Binder design against a GntR family transcriptional regulator

Target sequence: MPPAFFSVNPHGGGPLYQQLADQIKRAVAMGALAPGERLPTVKGLAHELKLNPNTVARVYRDLERDGVIATTPGRGSFVRENGAVGEARRMATNVTEIALDNAVREARSLGVTREELDAIARAAVARWYPEEER

Starting minibinder: SEEKEKEEKKEYYKMLDDLAEKLKKEGKTEEEIKEDKGTLYYSSDLDMAVAFDENDNELSFEDFKKFYKKIMSQ

Predicted complex (target, then binder):
Amino acid sequence: MPPAFFSVNPHGGGPLYQQLADQIKRAVAMGALAPGERLPTVKGLAHELKLNPNTVARVYRDLERDGVIATTPGRGSFVRENGAVGEARRMATNVTEIALDNAVREARSLGVTREELDAIARAAVARWYPEEER
Amino acid sequence: SEEKEKEEKKEYYKMLDDLAEKLKKEGKTEEEIKEDKGTLYYSSDLDMAVAFDENDNELSFEDFKKFYKKIMSQ
């Protein structure tokens, strides 16, 4: 049984389903919920957090779509073997977006034109992400 | 078999969406329906439905099909 790390704040912190989803993703990414581990039942977690069961069901459905968990109706929801990889991918994307935004802002402040920046970005991508011909 | 299980799960979720759409068209905002060994919860705010067995797990596909037929026949 996973520890009771989950809590939601109805008065802030964004939509409740987003708060819960983020907490579960972090728990999986950090290993607090291990691969193969069974999540609380949707109804049980909803009762504990005083949420509509549909809110928790929505979270589990989204987590399954994102590859974090797998649900077998009638048996429950379990952390996928590669669940933490999915969360690590999201973190990597976010870090990349921030770095690129900072680089673009700096380039603009240094007078790099849009055309120059596009060329620089495409060259950088090509150096590290060569395409294969079909 | 794995492809069959993925297709069954897609059908399962589509049937839940059909139930939610039916309840939405009936003007429901929130609904709890108990039948046999299952309980359905619907919320218009989330535009979805979910059904649980007596152990608070989502109904198995076989039990859900029976539940679905009863609800859609009303």

All structures and binding outcomes here were predicted in silico, not measured.

With the starting binder as the working design, p.Tyr41Gln/p.Leu46Thr/p.Val50Ser/p.Glu58Asp left predicted affinity about level. Binder Gln41 kept its backbone hydrogen bond to target Asn54 but lost the tyrosine's contacts with target Lys43 and Pro53, and binder Thr46 no longer reached target Thr55. In exchange, binder Ser50 hydrogen-bonded to Asn54, and binder Asp58 touched target Pro73 while keeping its backbone bond to target Gly74. Gains and losses may have cancelled. The edits were not kept.

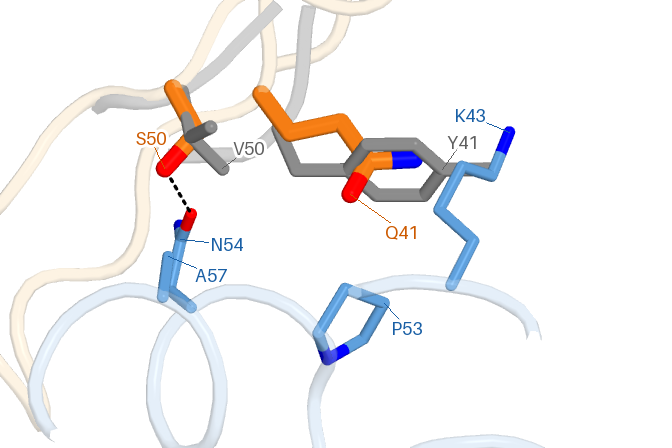
Binder edits p.Tyr41Gln/p.Val50Ser near target Lys43, Pro53, Asn54 and Ala57, with old side chains gray, new ones orange and target residues blue. In every panel, a dashed line is a polar contact in that particular model; the description keeps to bonds found in a majority of the models.

Compared with the working design, p.Tyr12Asn/p.Asp53Gly was predicted to reduce affinity, and the complex could not be modelled reliably. Binder Tyr12, on the first helix, had rested against target Pro73, whereas binder Asp53 only grazed target Gly74. Aromatic rings pair well with proline, so losing the ring was a plausible cause, though the glycine may also have loosened its loop.

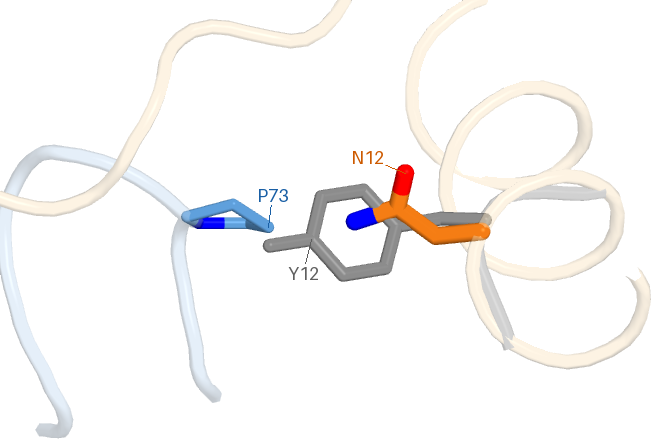
p.Tyr12Asn beside target Pro73, overlaid on the working design's pose.

With p.Lys9Arg/p.Glu58Gly, predicted binding suffered badly, and no dependable pose emerged. Binder Lys9 had formed a salt bridge with target Glu64 and a hydrogen bond to the backbone of target Thr71. Arginine retained the charge with a different shape, while glycine may have left the binder loop too flexible to pair with target Gly74.

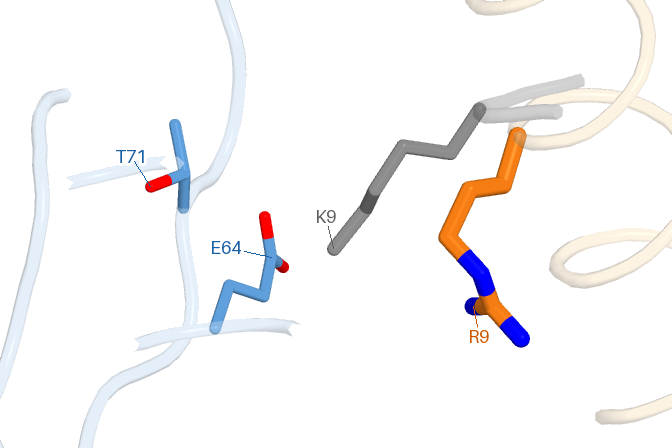
p.Lys9Arg near target Glu64 and Thr71, overlaid on the working design's pose.

Predicted engagement of the target by the p.Gly38Ala/p.Met48Asn/p.Asn57Met/p.Phe64Met variant intensified, and it became the working design. On the binder's third strand, Met48 had lain against target Asn54, Ala57 and Arg58. Asn48 instead hydrogen-bonded to both the side chain and backbone of Asn54, as an amide able to donate and accept can do. In a binder loop, Met57 traded a hydrogen bond to target Arg38 and contact with Gly74 for packing against target Thr41 and Arg75. Binder positions 38 and 64 made no lasting contact, and no single edit could be credited.

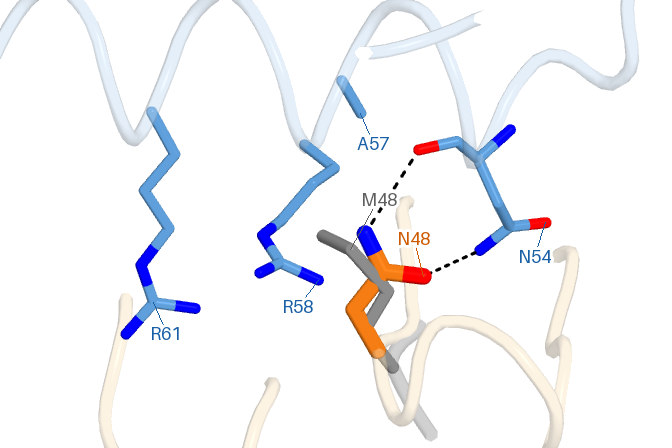
p.Met48Asn among target Asn54, Ala57, Arg58 and Arg61.

Next came p.Asp17Pro/p.Leu46Val. Predicted binding was greatly diminished, with no credible placement on the target. In the working design, binder Asp17 formed a salt bridge with target Arg61, and binder Leu46 covered target Asn54 and Thr55 while its backbone bonded to target Arg58. Proline removed the charge and probably distorted the first helix, and valine offered less reach.

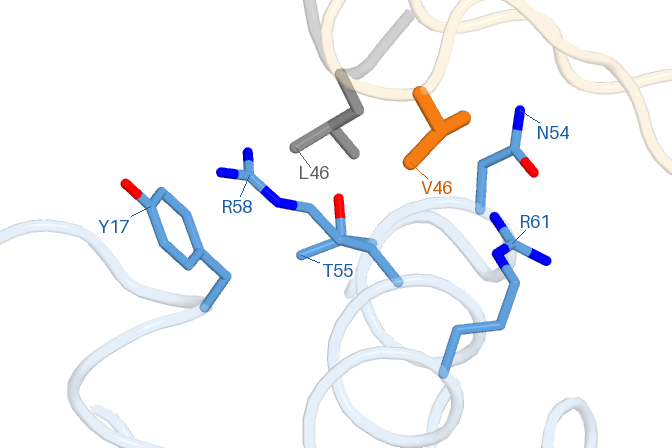
p.Leu46Val near target Asn54, Thr55 and Arg58.

Introducing p.Ala49Ser/p.Glu58His gave looser predicted binding. Binder His58 kept the glutamate's contact with target Val42 and its backbone bond to target Gly74, and binder position 49 just brushed target Asn54 before and after. The contacts did not explain the decline, although losing an acid near a target surface rich in basic residues might have contributed.

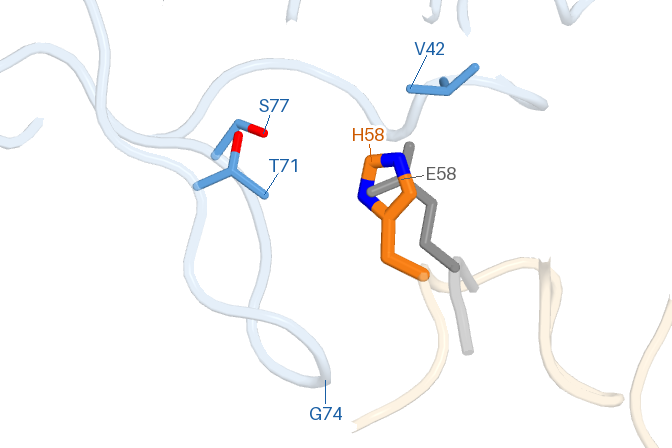
p.Glu58His near target Val42, Thr71, Gly74 and Ser77.

Against the working design, p.Tyr13Arg/p.Tyr41Trp sharply lowered predicted affinity and left the pose uncertain. Binder Tyr13 had packed against target Arg61 and hydrogen-bonded to target Glu64, so arginine there would have put like charges side by side. On the second strand, binder Tyr41 had hydrogen-bonded to target Lys43, and tryptophan was both bulkier and without the hydroxyl. Either edit could have been responsible.

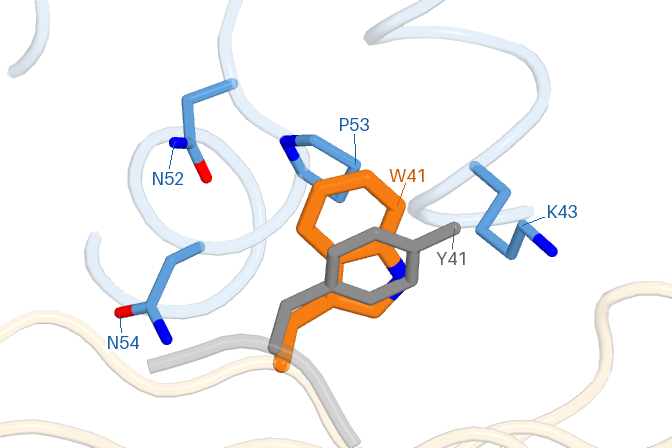
p.Tyr41Trp near target Lys43, Asn52, Pro53 and Asn54.

The p.Leu23Met/p.Lys37Asp variant, compared with the working design, was predicted to enhance affinity greatly, and it took over that role. Neither binder position, one in the first helix and one in a loop, held any steady contact with the target before or after, so contacts offered no explanation. A better-settled fold, or a more negative binder facing a basic surface, remained conjectures.

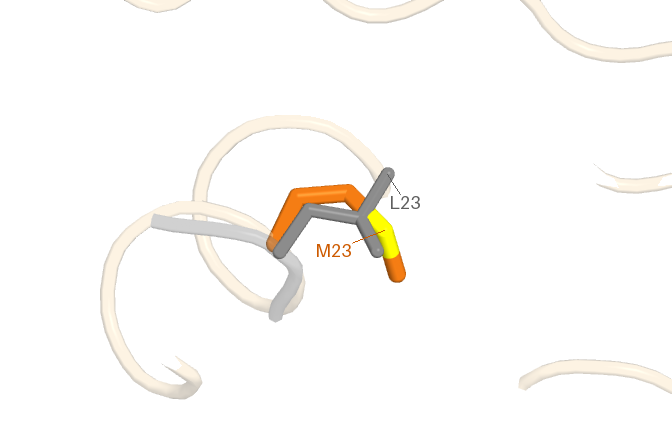
p.Leu23Met, with no target residue close enough to draw.

In the case of p.Tyr42Phe/p.Glu58Tyr, predicted binding suffered heavily, and the binder adopted a different pose. Binder Tyr42 had only skimmed target Asn54, while binder Glu58 had touched target Val42 and paired with the Gly74 backbone. Neither replacement kept a steady contact. The large ring may have fitted poorly at 58, but the changed pose made local causes hard to assign.

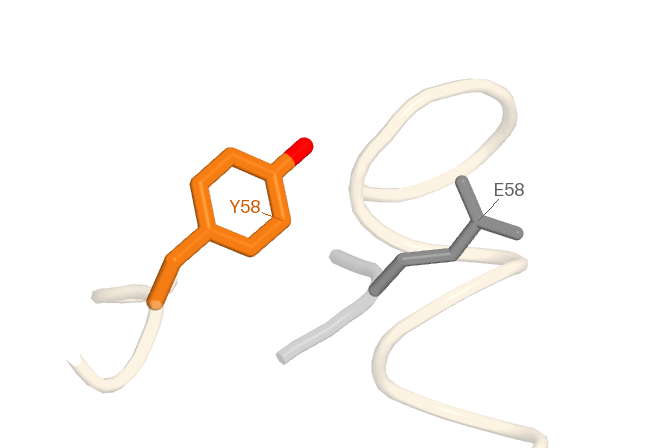
p.Glu58Tyr with the earlier binder laid onto the new pose and no target residue close enough to draw.

Modelled engagement by the p.Tyr12Phe/p.Leu46Phe variant waned steeply, and its position on the target was unresolved. Binder Phe12 retained a ring that could have met target Pro73, losing only the hydroxyl. Binder Phe46 was the larger change, bringing a bulky, nonpolar ring to the polar target residues Asn54 and Thr55. That made it the likelier cause, though it was never tried alone.

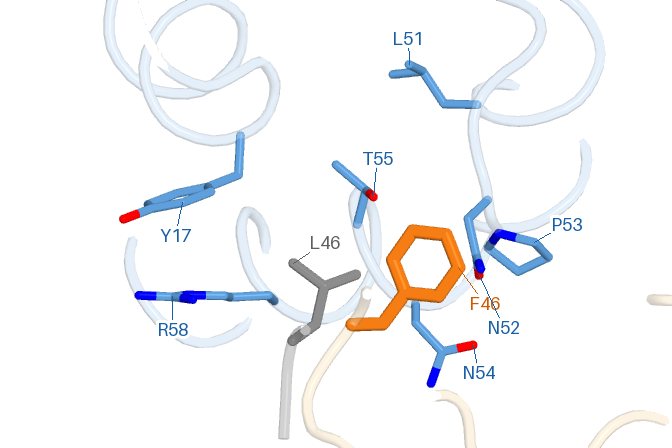
p.Leu46Phe near target Asn52, Asn54, Thr55 and Arg58, overlaid on the working design's pose.

When p.Ser43Asp/p.Val50Ser was examined, predicted binding was much diminished. Binder Ser43 had sat against target Asn54, which Asp43 scarcely reached. Binder Ser50 replaced valine's packing on target Asn54 and Ala57 with hydrogen bonds to Asn54. Despite some new contacts elsewhere, the backbone bonds from binder Tyr41 to Asn54 and from binder Leu59 to target Gly74 disappeared. Ser50 had appeared earlier in a neutral variant, so suspicion fell on Asp43, although the surrounding sequence had since changed.

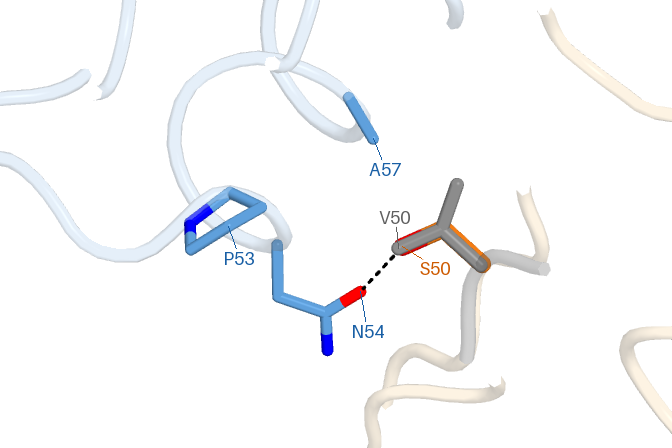
p.Val50Ser near target Pro53, Asn54 and Ala57.

Introducing p.Lys9Leu/p.Asp56Ser gave far looser predicted binding and no trustworthy complex. The pair removed the charges behind two salt bridges, from binder Lys9 to target Glu64 and from binder Asp56 to target Lys43. Losing both anchors together may have been more than the interface could absorb.

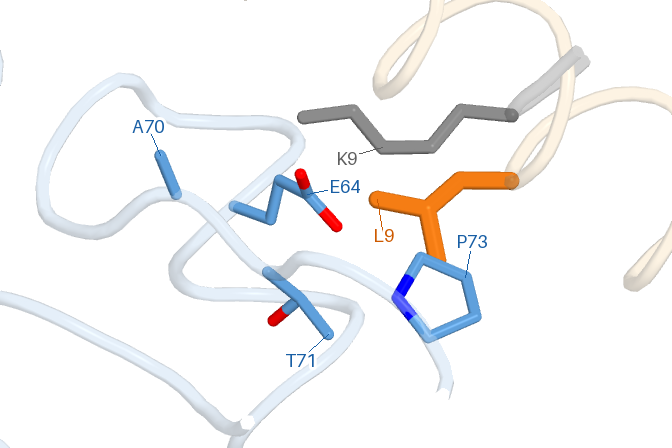
p.Lys9Leu near target Glu64, Thr71 and Pro73, overlaid on the working design's pose.

With the working design as the baseline, p.Lys9Leu/p.Leu46His raised predicted affinity, and both edits were carried forward. Binder Leu9 gave up the salt bridge and the bond to target Thr71, packing against target Glu64 and Pro73 instead, and binder Tyr13 lost its hydrogen bond to Glu64. Binder His46 kept leucine's contacts, reached target Asn52 and hydrogen-bonded to target Thr55, so a polar ring seemed to suit this polar patch. Because Leu9 was also in the preceding variant, that loss probably reflected Ser56, unless His46 was compensating for the leucine here.

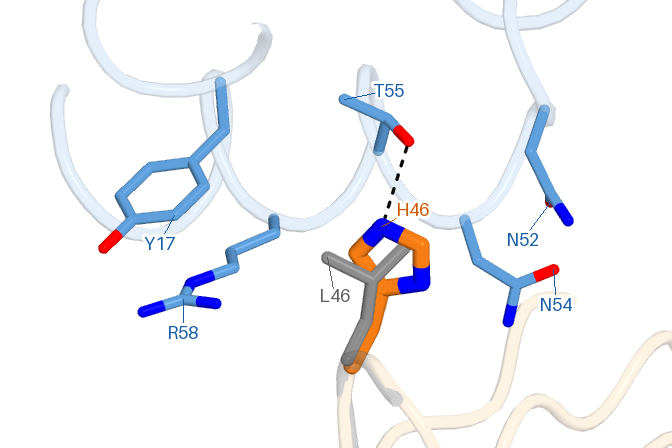
p.Leu46His among target Tyr17, Asn52, Asn54, Thr55 and Arg58.

Relative to the new working design, p.Leu9Lys/p.His46Asp was predicted to reduce affinity. Binder Lys9 recovered its bonds to target Glu64 and Thr71 but left Pro73. Binder Asp46 kept the hydrogen bond to target Thr55 and added a salt bridge with target Arg58, while losing target Asn52. Extra salt bridges thus brought no net benefit, perhaps because exposed charges were already well satisfied by water and the lost packing mattered more.

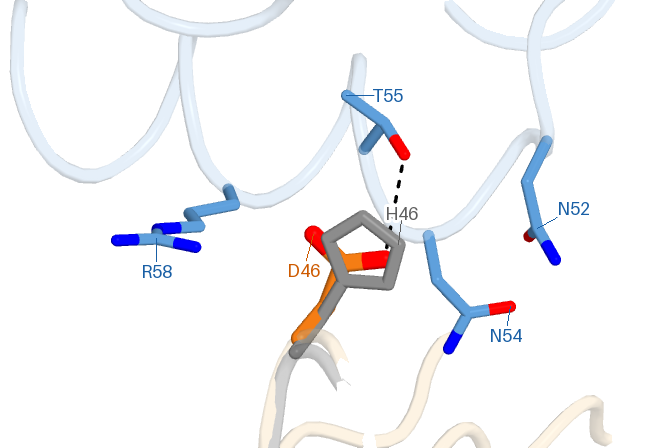
p.His46Asp near target Asn52, Asn54, Thr55 and Arg58.

For p.Tyr13Trp/p.Glu58Asn, predicted binding suffered severely, and the model settled on no reliable arrangement. Tryptophan may have been too large where binder Tyr13 lay against target Arg61. Binder Asn58 was shorter than the glutamate that touched target Val42, and uncharged. The two effects could not be separated.

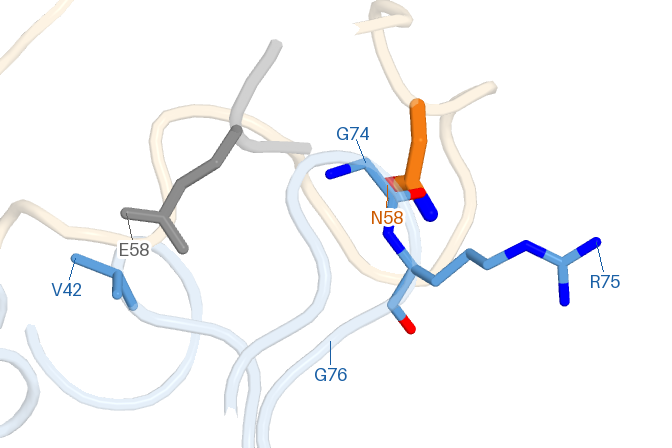
p.Glu58Asn near target Val42, Gly74, Arg75 and Gly76, overlaid on the working design's pose.

Predicted engagement by the p.His46Leu/p.Met57Asn variant fell away markedly, leaving no convincing pose. Both edits restored starting residues, removing the binder side chains that had hydrogen-bonded to target Thr55 and packed against target Thr41 and Arg75. The starting binder had docked with both, so they may have been tolerable only in their earlier setting, which included binder Lys9.

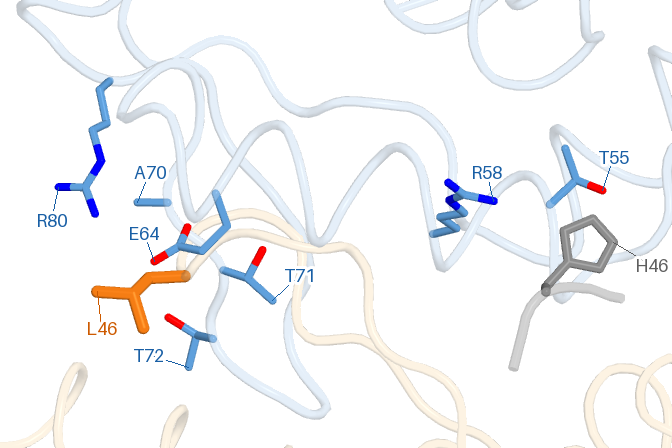
p.His46Leu with target Thr55 and Arg58 among the residues drawn, overlaid on the working design's pose.

Next to be examined was p.Tyr41Lys/p.Val50His/p.Asp56Asn/p.Glu58Asn. Predicted binding was strongly diminished, and the complex was ill defined. Binder Lys41 brought a positive charge toward target Lys43 just as Asn56 removed that residue's acidic partner. Binder His50 added bulk where valine had fitted against target Asn54 and Ala57, and Asn58 removed another acid. Repulsion and crowding were both plausible.

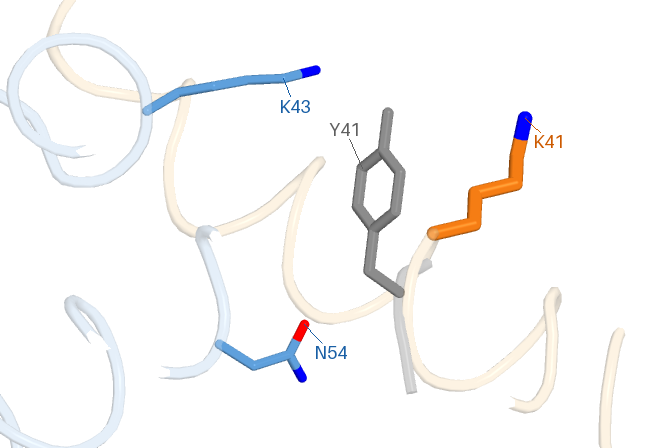
p.Tyr41Lys near target Lys43 and Asn54, overlaid on the working design's pose.

Introducing p.Leu9Arg/p.Leu59Ala led to much looser predicted binding. Binder Arg9 formed a salt bridge with target Glu64 and touched target Thr71 and Pro73, but binder Ala59 lost leucine's backbone bond to target Gly74. Farther away, binder Tyr41 and Asn48 lost hydrogen bonds to target Asn54. The binder appeared to have shifted, whether pushed by the long arginine or no longer supported by the leucine side chain.

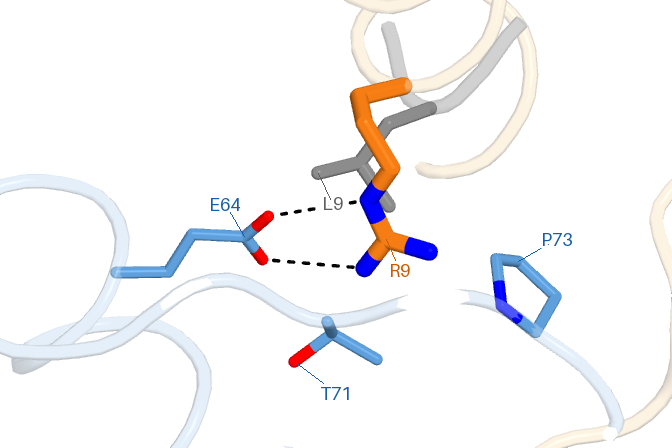
p.Leu9Arg near target Glu64, Thr71 and Pro73.

Against the working design, p.Leu9Glu/p.Glu58Asp lowered predicted affinity drastically and yielded no secure pose. Binder Glu9 would have faced the like-charged target Glu64, where leucine had packed. Binder Asp58 kept its charge and had been part of an early neutral variant, so repulsion at position 9 was the more likely explanation.

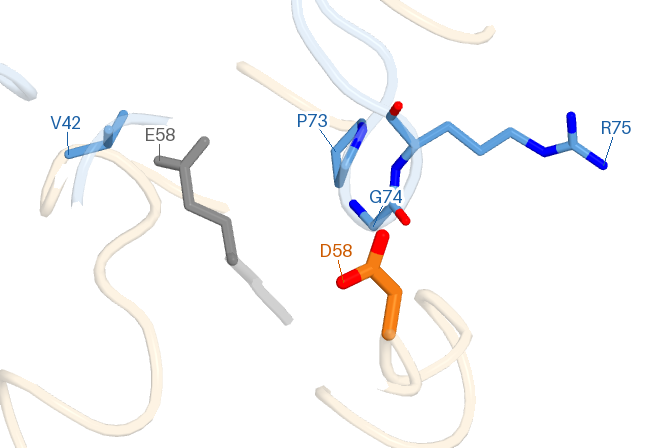
p.Glu58Asp near target Val42, Pro73, Gly74 and Arg75, overlaid on the working design's pose.

The best design overall carried p.Lys9Leu/p.Leu23Met/p.Lys37Asp/p.Gly38Ala/p.Leu46His/p.Met48Asn/p.Asn57Met/p.Phe64Met. It was predicted to bind far better than the starting binder, with a confidently modelled interface.

Final sequence: SEEKEKEELKEYYKMLDDLAEKMKKEGKTEEEIKEDDATLYYSSDHDNAVAFDENDMELSFEDMKKFYKKIMSQ

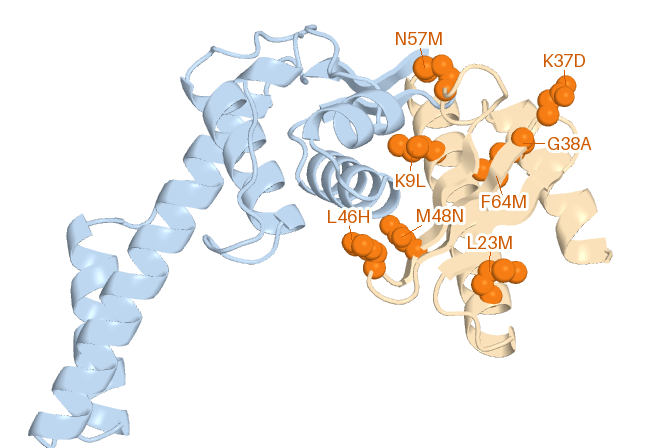
The whole final complex, with the target pale blue, the binder pale orange and side chains that differ from the start as orange spheres.

The predictions favored a binder that surrounded target Asn54, with hydrogen bonds from Asn48 and the Tyr41 backbone, small side chains at Ser43 and Val50, and a polar ring at His46 reaching target Asn52 and Thr55. At target Lys43 they favored an acid at binder 56, with Tyr41 and the unvaried Phe52 alongside. Binder Met57 packed on target Thr41 and Arg75, and Glu58 and Leu59 paired with the backbone of target Gly74. On the first helix, the preferred set was Leu9 and Tyr12 against target Pro73, with Tyr13 and an acid at 17 against target Arg61. Binder Met23 and Asp37 came with a large predicted gain despite lying outside the interface.

The predictions argued against like charges facing target Lys43, Arg61 or Glu64, tryptophan at binder 13 or 41, phenylalanine at 46, proline in the first helix, and trading packing for exposed salt bridges. No variant that replaced binder Glu58 improved predicted binding. Since every variant combined edits, these preferences remained inferences about residues acting together.